The starting design is a 65-residue minibinder that lays two helices and the loop between them against strands and loops of its target, a YdhG-like domain-containing protein from Pseudomonadota.

Target: MTPSEKIDALIAGLDDWRGPMMTRVRDTINGADPEIVEDWKWMGSPTWYRDGLIAVGDPHKAKIKITFAQGAKLDDPKGLFNGKDTGATRRSIDIFEGDTLDEAGLADLVRTAIAFNLTALKKNVGKTKSVKS

Starting design: SEEERQERKNEVREEVEKIFEPLFDAIREFLEENEGLQDLALDAKDALSIVFDAVLKPIDAYFDQ

The predicted pose of the binder on its target:
């Protein structure tokens, strides 16, 4: 199965509110930029990539957790990050049953993450390949 | 045939996946139950993923020759 087919199957297996919400999250992230690529990592997690990892979308028993790989480095003017993250890089959005998804806010945050990847990560990975043959 | 080689490659990859899937599941379960240790669990997932890819790399190279 392709990564997108694995994500389809994951969502189809969610028999509660998390199924429709994961679909909305997925569509919102993918809609933010046409060059975003879906992937399947850690044998269970939907991931979104554009010049670096953007976010991971994990359905948990009681919530959906969207983890932004560089979330601590991003401007979050709407205060979407509400997770219990303690580190220097990752931040998360926890979505609970009955929550309304701020789709425009999520899309803007995804675009902010892409801008970070294009500037800060490319700056750090801007070296040419070391292999000269 | 190329079709047969790809089928055999997929069979071997699936056996490796059967070994690793429960390990990733255990880490995900730990994360859900220990959100105060989220970064540790995510670092463990990354480390396990590196090992998983390192196991698959020679398998893919063998079948893609």
């Amino acid at each position: 199965m392709t990564p997108s087919e694995k994500i389809d199957a994951l969502i189809a297996g969610l028999d509660d509110w998390r199924g429709p919400m994961m679909t909305r999250v997925r569509d919102t992230i993918n809609g933010a930029d046409p060059e975003i690529v879906e992937d399947w990592k850690w044998m269970g997690s939907p991931t979104w990539y554009r010049d670096g990892l953007i976010a991971v979308g994990d359905p948990h028993k009681a919530k959906i957790k969207i983890t932004f790989a560089q979330g601590a480095k991003l401007d979050d003017p709407k205060g979407l990050f509400n997770g219990k993250d303690t580190g220097a890089t990752r931040r998360s959005i926890d979505i609970f049953e009955g929550d309304t998804l701020d789709e425009a806010g999520l899309a803007d945050l995804v675009r902010t993450a892409i801008a970070f990847n294009l500037t800060a990560l490319k700056k750090n990975v801007g070296k040419t390949k070391s292999v000269k043959s | 045939s190329e079709e047969e080689r790809q089928e055999r490659k997929n069979e071997v990859r699936e056996e490796v996946e059967k070994i690793f899937e429960p390990l990733f599941d255990a880490i995900r379960e730990f994360l859900e139950e220990n959100e105060g240790l989220q970064d540790l669990a995510l670092d463990a997932k990354d480390a396990l993923s590196i090992v998983f890819d390192a196991v698959l790399k020679p398998i893919d190279a063998y079948f893609d020759q």

None of these binders has been made or assayed, and all structures and binding effects are computed.

On the binder's first helix, Glu17, Glu21 and Phe24 gather around target Met43, while Arg28 hydrogen-bonds to the backbone of target Trp42 and Met43. Binder Leu31 and Glu32 rest against target His60, and Glu35, in the connecting loop, pairs with target Lys63. The second helix meets target Arg90 through Asp39, Leu42, Asp43 and Asp46, and also contacts target Trp42 and Met43. Every substitution below is in the binder and is made on the best design so far.

Round 1 puts valine in place of Arg28 and glutamate in place of Leu42, and the result is a predicted loss. Beforehand, the arginine bonds to the backbone of target Trp42 and Met43, and the leucine lies against target Arg90. The variant cannot be placed reliably on the target, so its contacts are unknown and the loss cannot be assigned to either substitution. The starting design is retained.

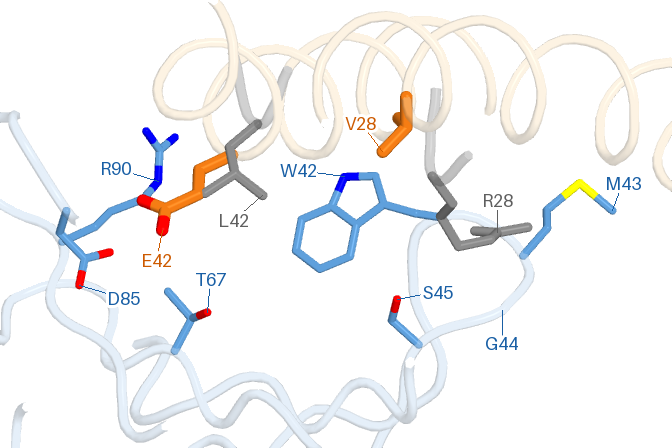
Valine in place of Arg28 and glutamate in place of Leu42 are overlaid on the earlier pose near target Trp42, Met43 and Arg90, with old side chains gray, new ones orange and target residues blue. Throughout, dashed lines are the polar contacts of just the one model drawn; the text counts only contacts that most of the models share.

In round 2, phenylalanine in place of Leu42 and glutamine in place of Ser49 give a large predicted gain. The phenylalanine keeps the leucine's contact with target Arg90 and extends to target Trp42 and Thr67. Where the serine only grazes Trp42, the longer glutamine lies against it and hydrogen-bonds to its backbone. Both larger side chains plausibly fill unused space around the tryptophan, although their shares cannot be separated. Both are carried forward.

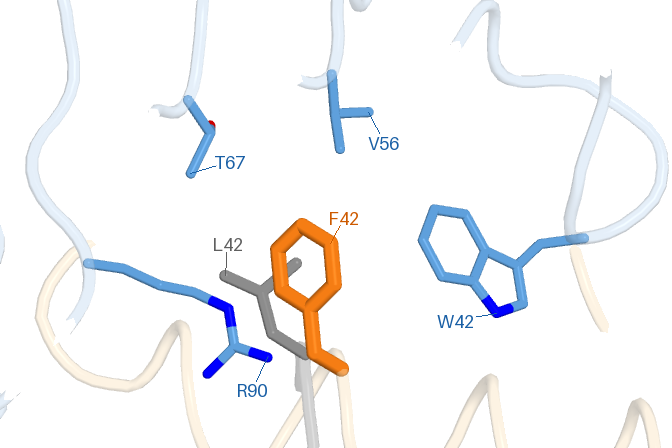
Phenylalanine in place of Leu42 is shown with target Trp42, Val56, Thr67 and Arg90.

Round 3 tests valine in place of Arg28 alone, which is predicted to weaken binding greatly. Valine has no side-chain donor for the backbone of target Trp42 and Met43, and it only brushes target His60. The binder shifts, bringing its Glu29 to target His60 and its Glu32 to target Lys65, while its Glu35 loses the salt bridge to target Lys63. The new contacts apparently fail to compensate, and arginine stays.

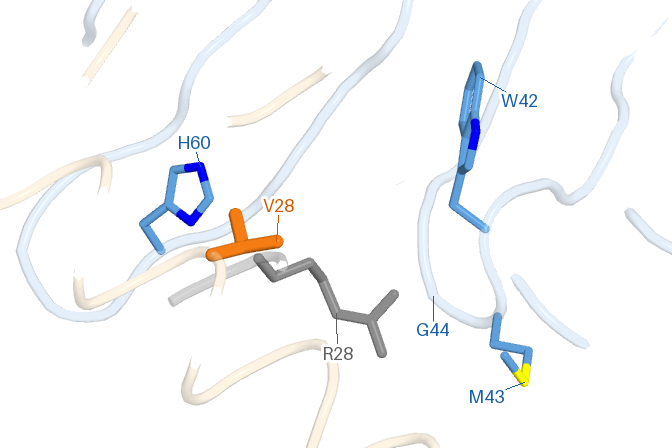
Valine in place of Arg28 is shown with target Trp42, Met43, Gly44 and His60.

Glutamine in place of Glu21, in round 4, is predicted to strengthen binding. Both residues lie against target Met43, but glutamine also hydrogen-bonds to its backbone. An amide can donate a hydrogen bond where a charged carboxylate of nearly the same size cannot, which probably explains the gain. Binder Glu35 also settles against target Lys65, and the variant becomes the best design so far.

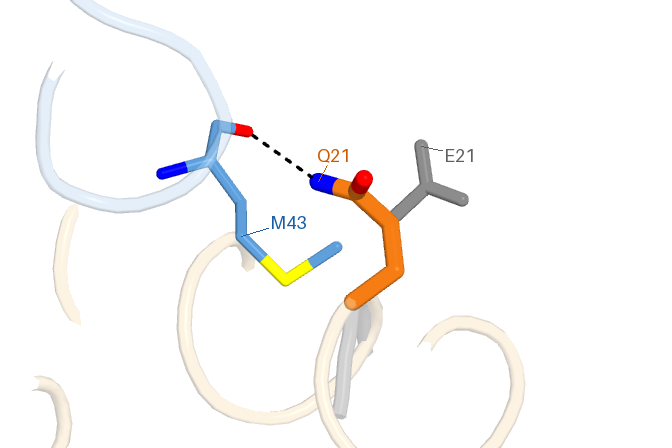
Glutamine in place of Glu21 appears beside target Met43.

Round 5 combines leucine in place of Arg28 with tyrosine in place of Asp46, for a large predicted loss. Leucine gives up the arginine's backbone bonds and its contact with target Gly44, leaving a marginal touch on target His60. Tyrosine rests on target Trp42 but lacks the aspartate's hydrogen bond to that residue and its salt bridge to target Lys41. The binder also moves, and its Glu35 parts from target Lys63 and Lys65. Either substitution could be costly, since each removes polar bonds, and neither is kept.

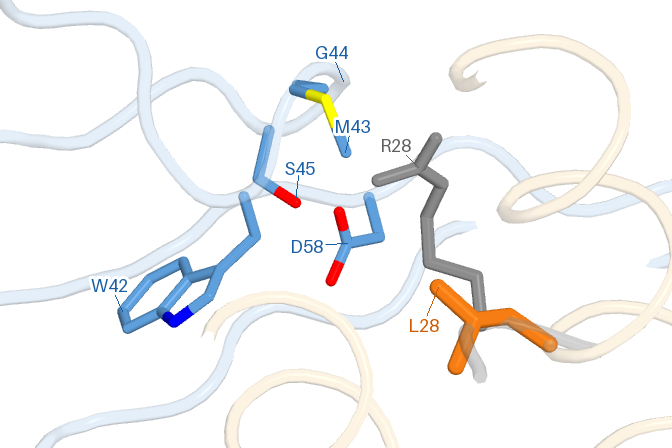
Leucine in place of Arg28 is shown with target Trp42, Met43, Gly44, Ser45 and Asp58.

With glutamate in place of Phe42 and phenylalanine in place of Lys45, round 6 is predicted to weaken binding sharply. The glutamate forms a salt bridge with target Arg90 and still meets target Trp42, but no longer reaches target Val56 or Thr67. Binder position 45 contacts Trp42 with either side chain. Elsewhere, binder Arg28 trades its bond to target Met43 for bonds to target Ser45 and Asp58, and binder Glu35 leaves target Lys65. A charge pair may be a poor replacement for the ring's nonpolar coverage, though the substitutions are not separated. Both are dropped.

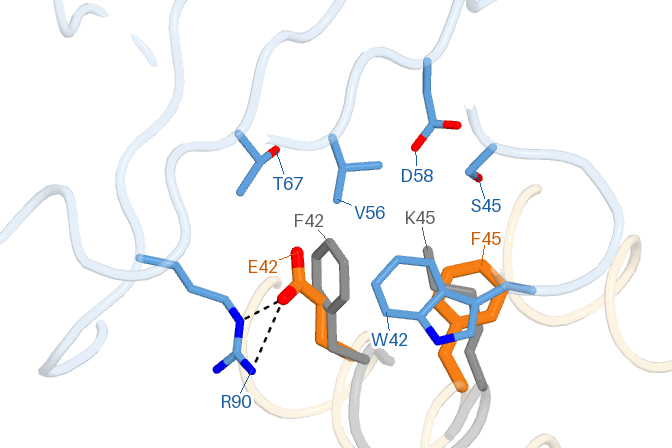
Glutamate in place of Phe42 and phenylalanine in place of Lys45 are shown with target Trp42, Val56, Thr67 and Arg90.

Round 7 introduces leucine in place of Lys45 and asparagine in place of Asp53, and yields a predicted gain. Leucine sits against target Trp42 as the lysine does, and may offer the ring a better nonpolar partner. Binder position 53 has no lasting target contact before or after. Binder Asp46 gains packing against Trp42, while binder Gln38 loses a hydrogen bond to target Thr67. The gain belongs to the pair, and both substitutions are kept.

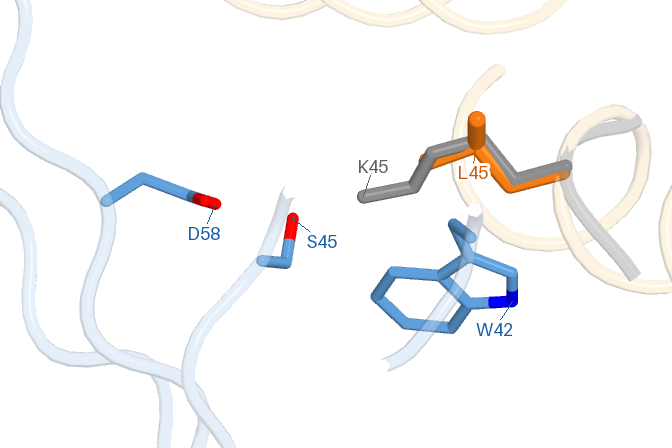
Leucine in place of Lys45 appears with target Trp42, Ser45 and Asp58.

In round 8, lysine in place of Glu2 leaves predicted binding about the same. Neither side chain makes a steady contact with the target, so the charge reversal seems too remote to matter. It is not adopted.

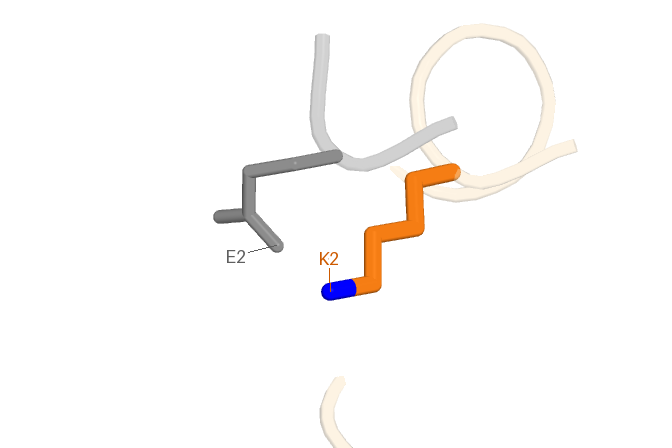
Lysine in place of Glu2 is shown with no target residue near enough to draw.

Tyrosine in place of Phe52, in round 9, makes no appreciable difference to predicted binding. Either ring lies against target Met43, and the added hydroxyl shows no new interaction. Phenylalanine remains.

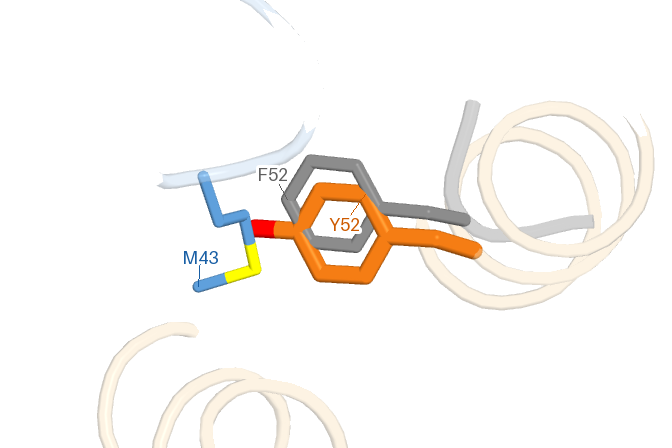
Tyrosine in place of Phe52 appears beside target Met43.

Round 10 puts isoleucine in place of Arg28 and produces a predicted loss. The bonds to the backbone of target Trp42 and Met43 and the contact with target Gly44 give way to glancing contacts with target Ser45, Asp58 and His60. Binder Leu31, Glu32 and Glu35 pick up packing on target His60, Lys61 and Lys84, respectively, but this seems not to replace the hydrogen bonds. The best design so far is unchanged.

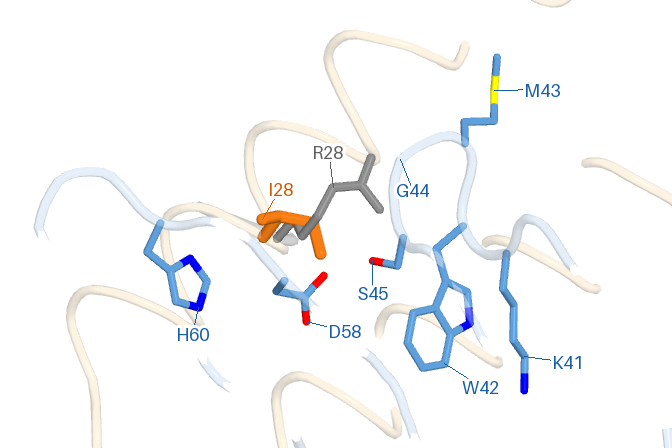
Isoleucine in place of Arg28 is shown with target Lys41 through Ser45, Asp58 and His60.

Aspartate in place of Arg28 brings a large predicted loss in round 11. The short acidic side chain holds no steady contact with the target. It cannot donate to the backbone of target Trp42 and Met43, and its charge may also be unwelcome near target Asp58. Together with the nonpolar replacements, this suggests that the position needs arginine's reach and hydrogen-bond donors. The substitution is discarded.

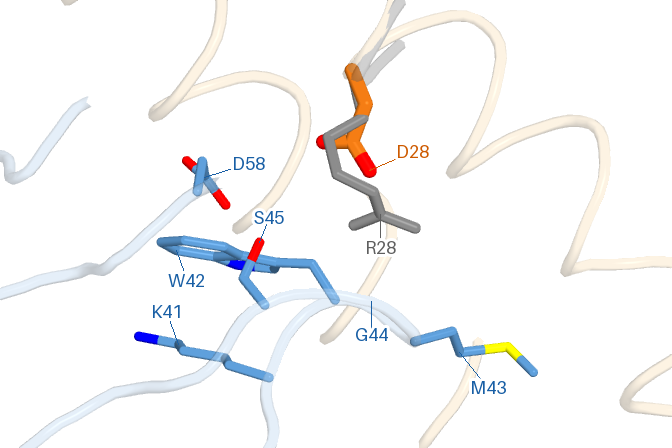
Aspartate in place of Arg28 is shown with target Lys41 through Ser45 and Asp58.

Round 12, with alanine in place of Glu17, is predicted to leave binding essentially unchanged. The glutamate leans on target Met43, whereas alanine scarcely reaches it, so that contact appears to contribute little. Glutamate is retained.

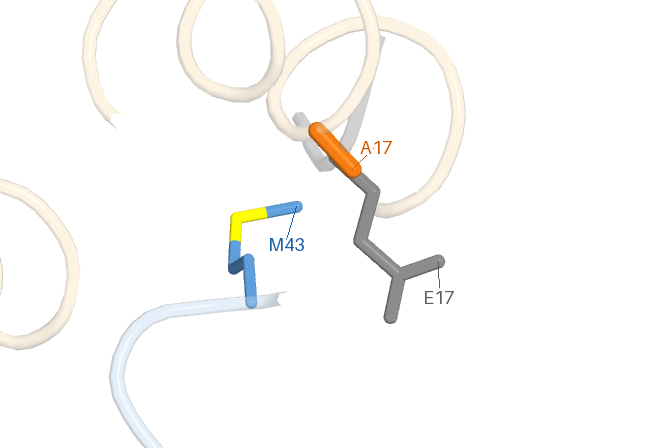
Alanine in place of Glu17 appears beside target Met43.

In round 13, phenylalanine in place of Leu45 and tryptophan in place of Phe52 are predicted to weaken binding. The new phenylalanine still meets target Trp42, but the tryptophan fails to keep the contact with target Met43. Binder Arg28 loses its bond to the Met43 backbone, and binder Asp46 loses both its salt bridge to target Lys41 and its packing on Trp42. One or both of the bulkier rings may disturb the fit around this target loop. Neither is carried forward.

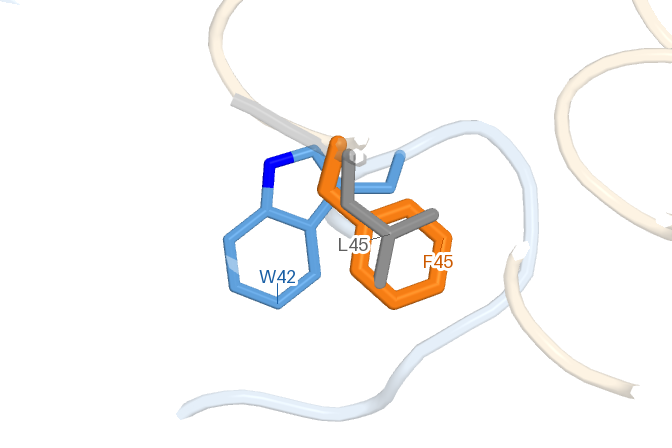
Phenylalanine in place of Leu45 appears beside target Trp42.

Methionine in place of Glu17, in round 14, has a neutral predicted effect. It lies against target Met43 just as glutamate does. Acidic, small and long nonpolar side chains thus fare alike, pointing to a tolerant position, and glutamate again stays.

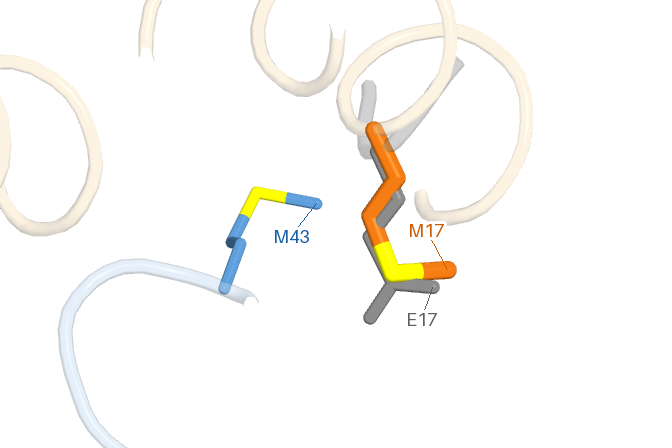
Methionine in place of Glu17 is shown with target Met43.

Round 15 puts lysine in place of Leu31, for a predicted gain. The leucine only skims target Asp58, whereas lysine forms a salt bridge with it. A long, positively charged side chain probably suits this acidic spot better than a nonpolar one. In addition, binder Glu35 reaches target Lys84, and binder Gln38 settles against target Lys65 and regains its hydrogen bond to target Thr67. The lysine joins the best design so far.

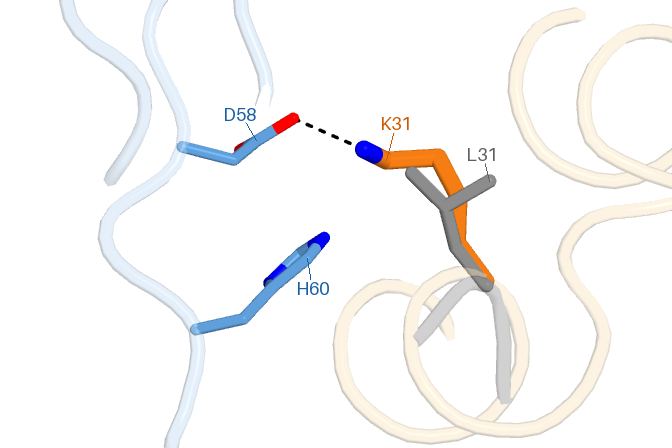
Lysine in place of Leu31 is shown with target Asp58 and His60.

Round 16 pairs glutamate in place of Lys31 with glutamate in place of Asp39, and is predicted to weaken binding. Binder Glu31 bonds to target His60 and Lys65, but forfeits the salt bridge to target Asp58 and sits near the like charge of target Asp85. Binder Glu39 keeps the salt bridge to target Arg90 and adds packing there and on target Gly87. Meanwhile, binder Arg28 loses a hydrogen bond to target Ser45, and binder Glu35 leaves target Lys65. The charge reversal is the likelier cause, although it is not tested alone. Neither substitution is kept.

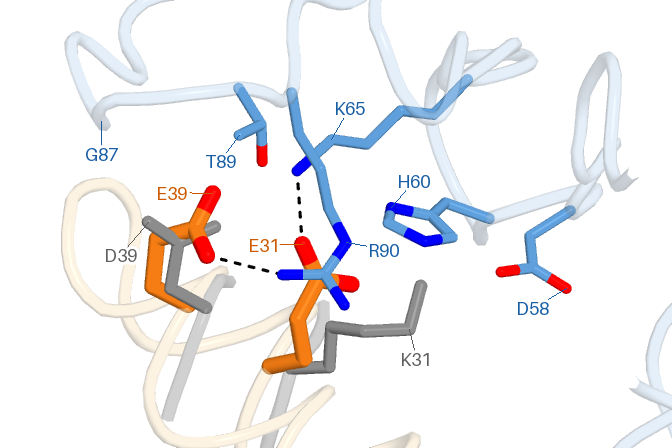
Glutamates in place of Lys31 and Asp39 are shown with target Asp58, His60, Lys65, Gly87 and Arg90.

The best design overall is that of round 15. It differs from the start by Gln21, Lys31, Phe42, Leu45, Gln49 and Asn53, and shows a large predicted gain with a confidently modelled interface.

Final design: SEEERQERKNEVREEVEKIFQPLFDAIREFKEENEGLQDLAFDALDALQIVFNAVLKPIDAYFDQ

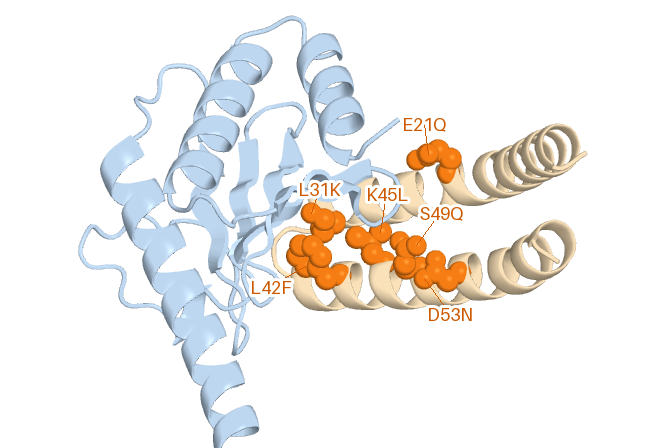
The whole final complex is shown with the target pale blue, the binder pale orange and the side chains that differ from the start as orange spheres.

The predictions favor a binder that both covers the side chains of target Trp42 and Met43 and hydrogen-bonds to their backbone. Long donors supply those bonds: Arg28 has the clearest support, Gln21 helps on its own, and Gln49 belongs to a favorable pair. Nonpolar coverage comes from an aromatic ring at binder position 42, spanning target Trp42, Val56, Thr67 and Arg90, along with Leu45 and the rings at positions 24 and 52. The evidence at positions 42 and 45 comes from paired substitutions, and that for Phe24 from contacts alone.

Around this core, the predictions favor complementary charges: lysine at binder position 31 for target Asp58, and acidic residues at positions 35, 39 and 46 for the target's lysines and Arg90. They disfavor nonpolar or acidic replacements for Arg28 and, less certainly, acids at positions 31 and 42, tyrosine at 46, and bulkier rings at 45 and 52. The substitutions tried at positions 2 and 17 make little predicted difference.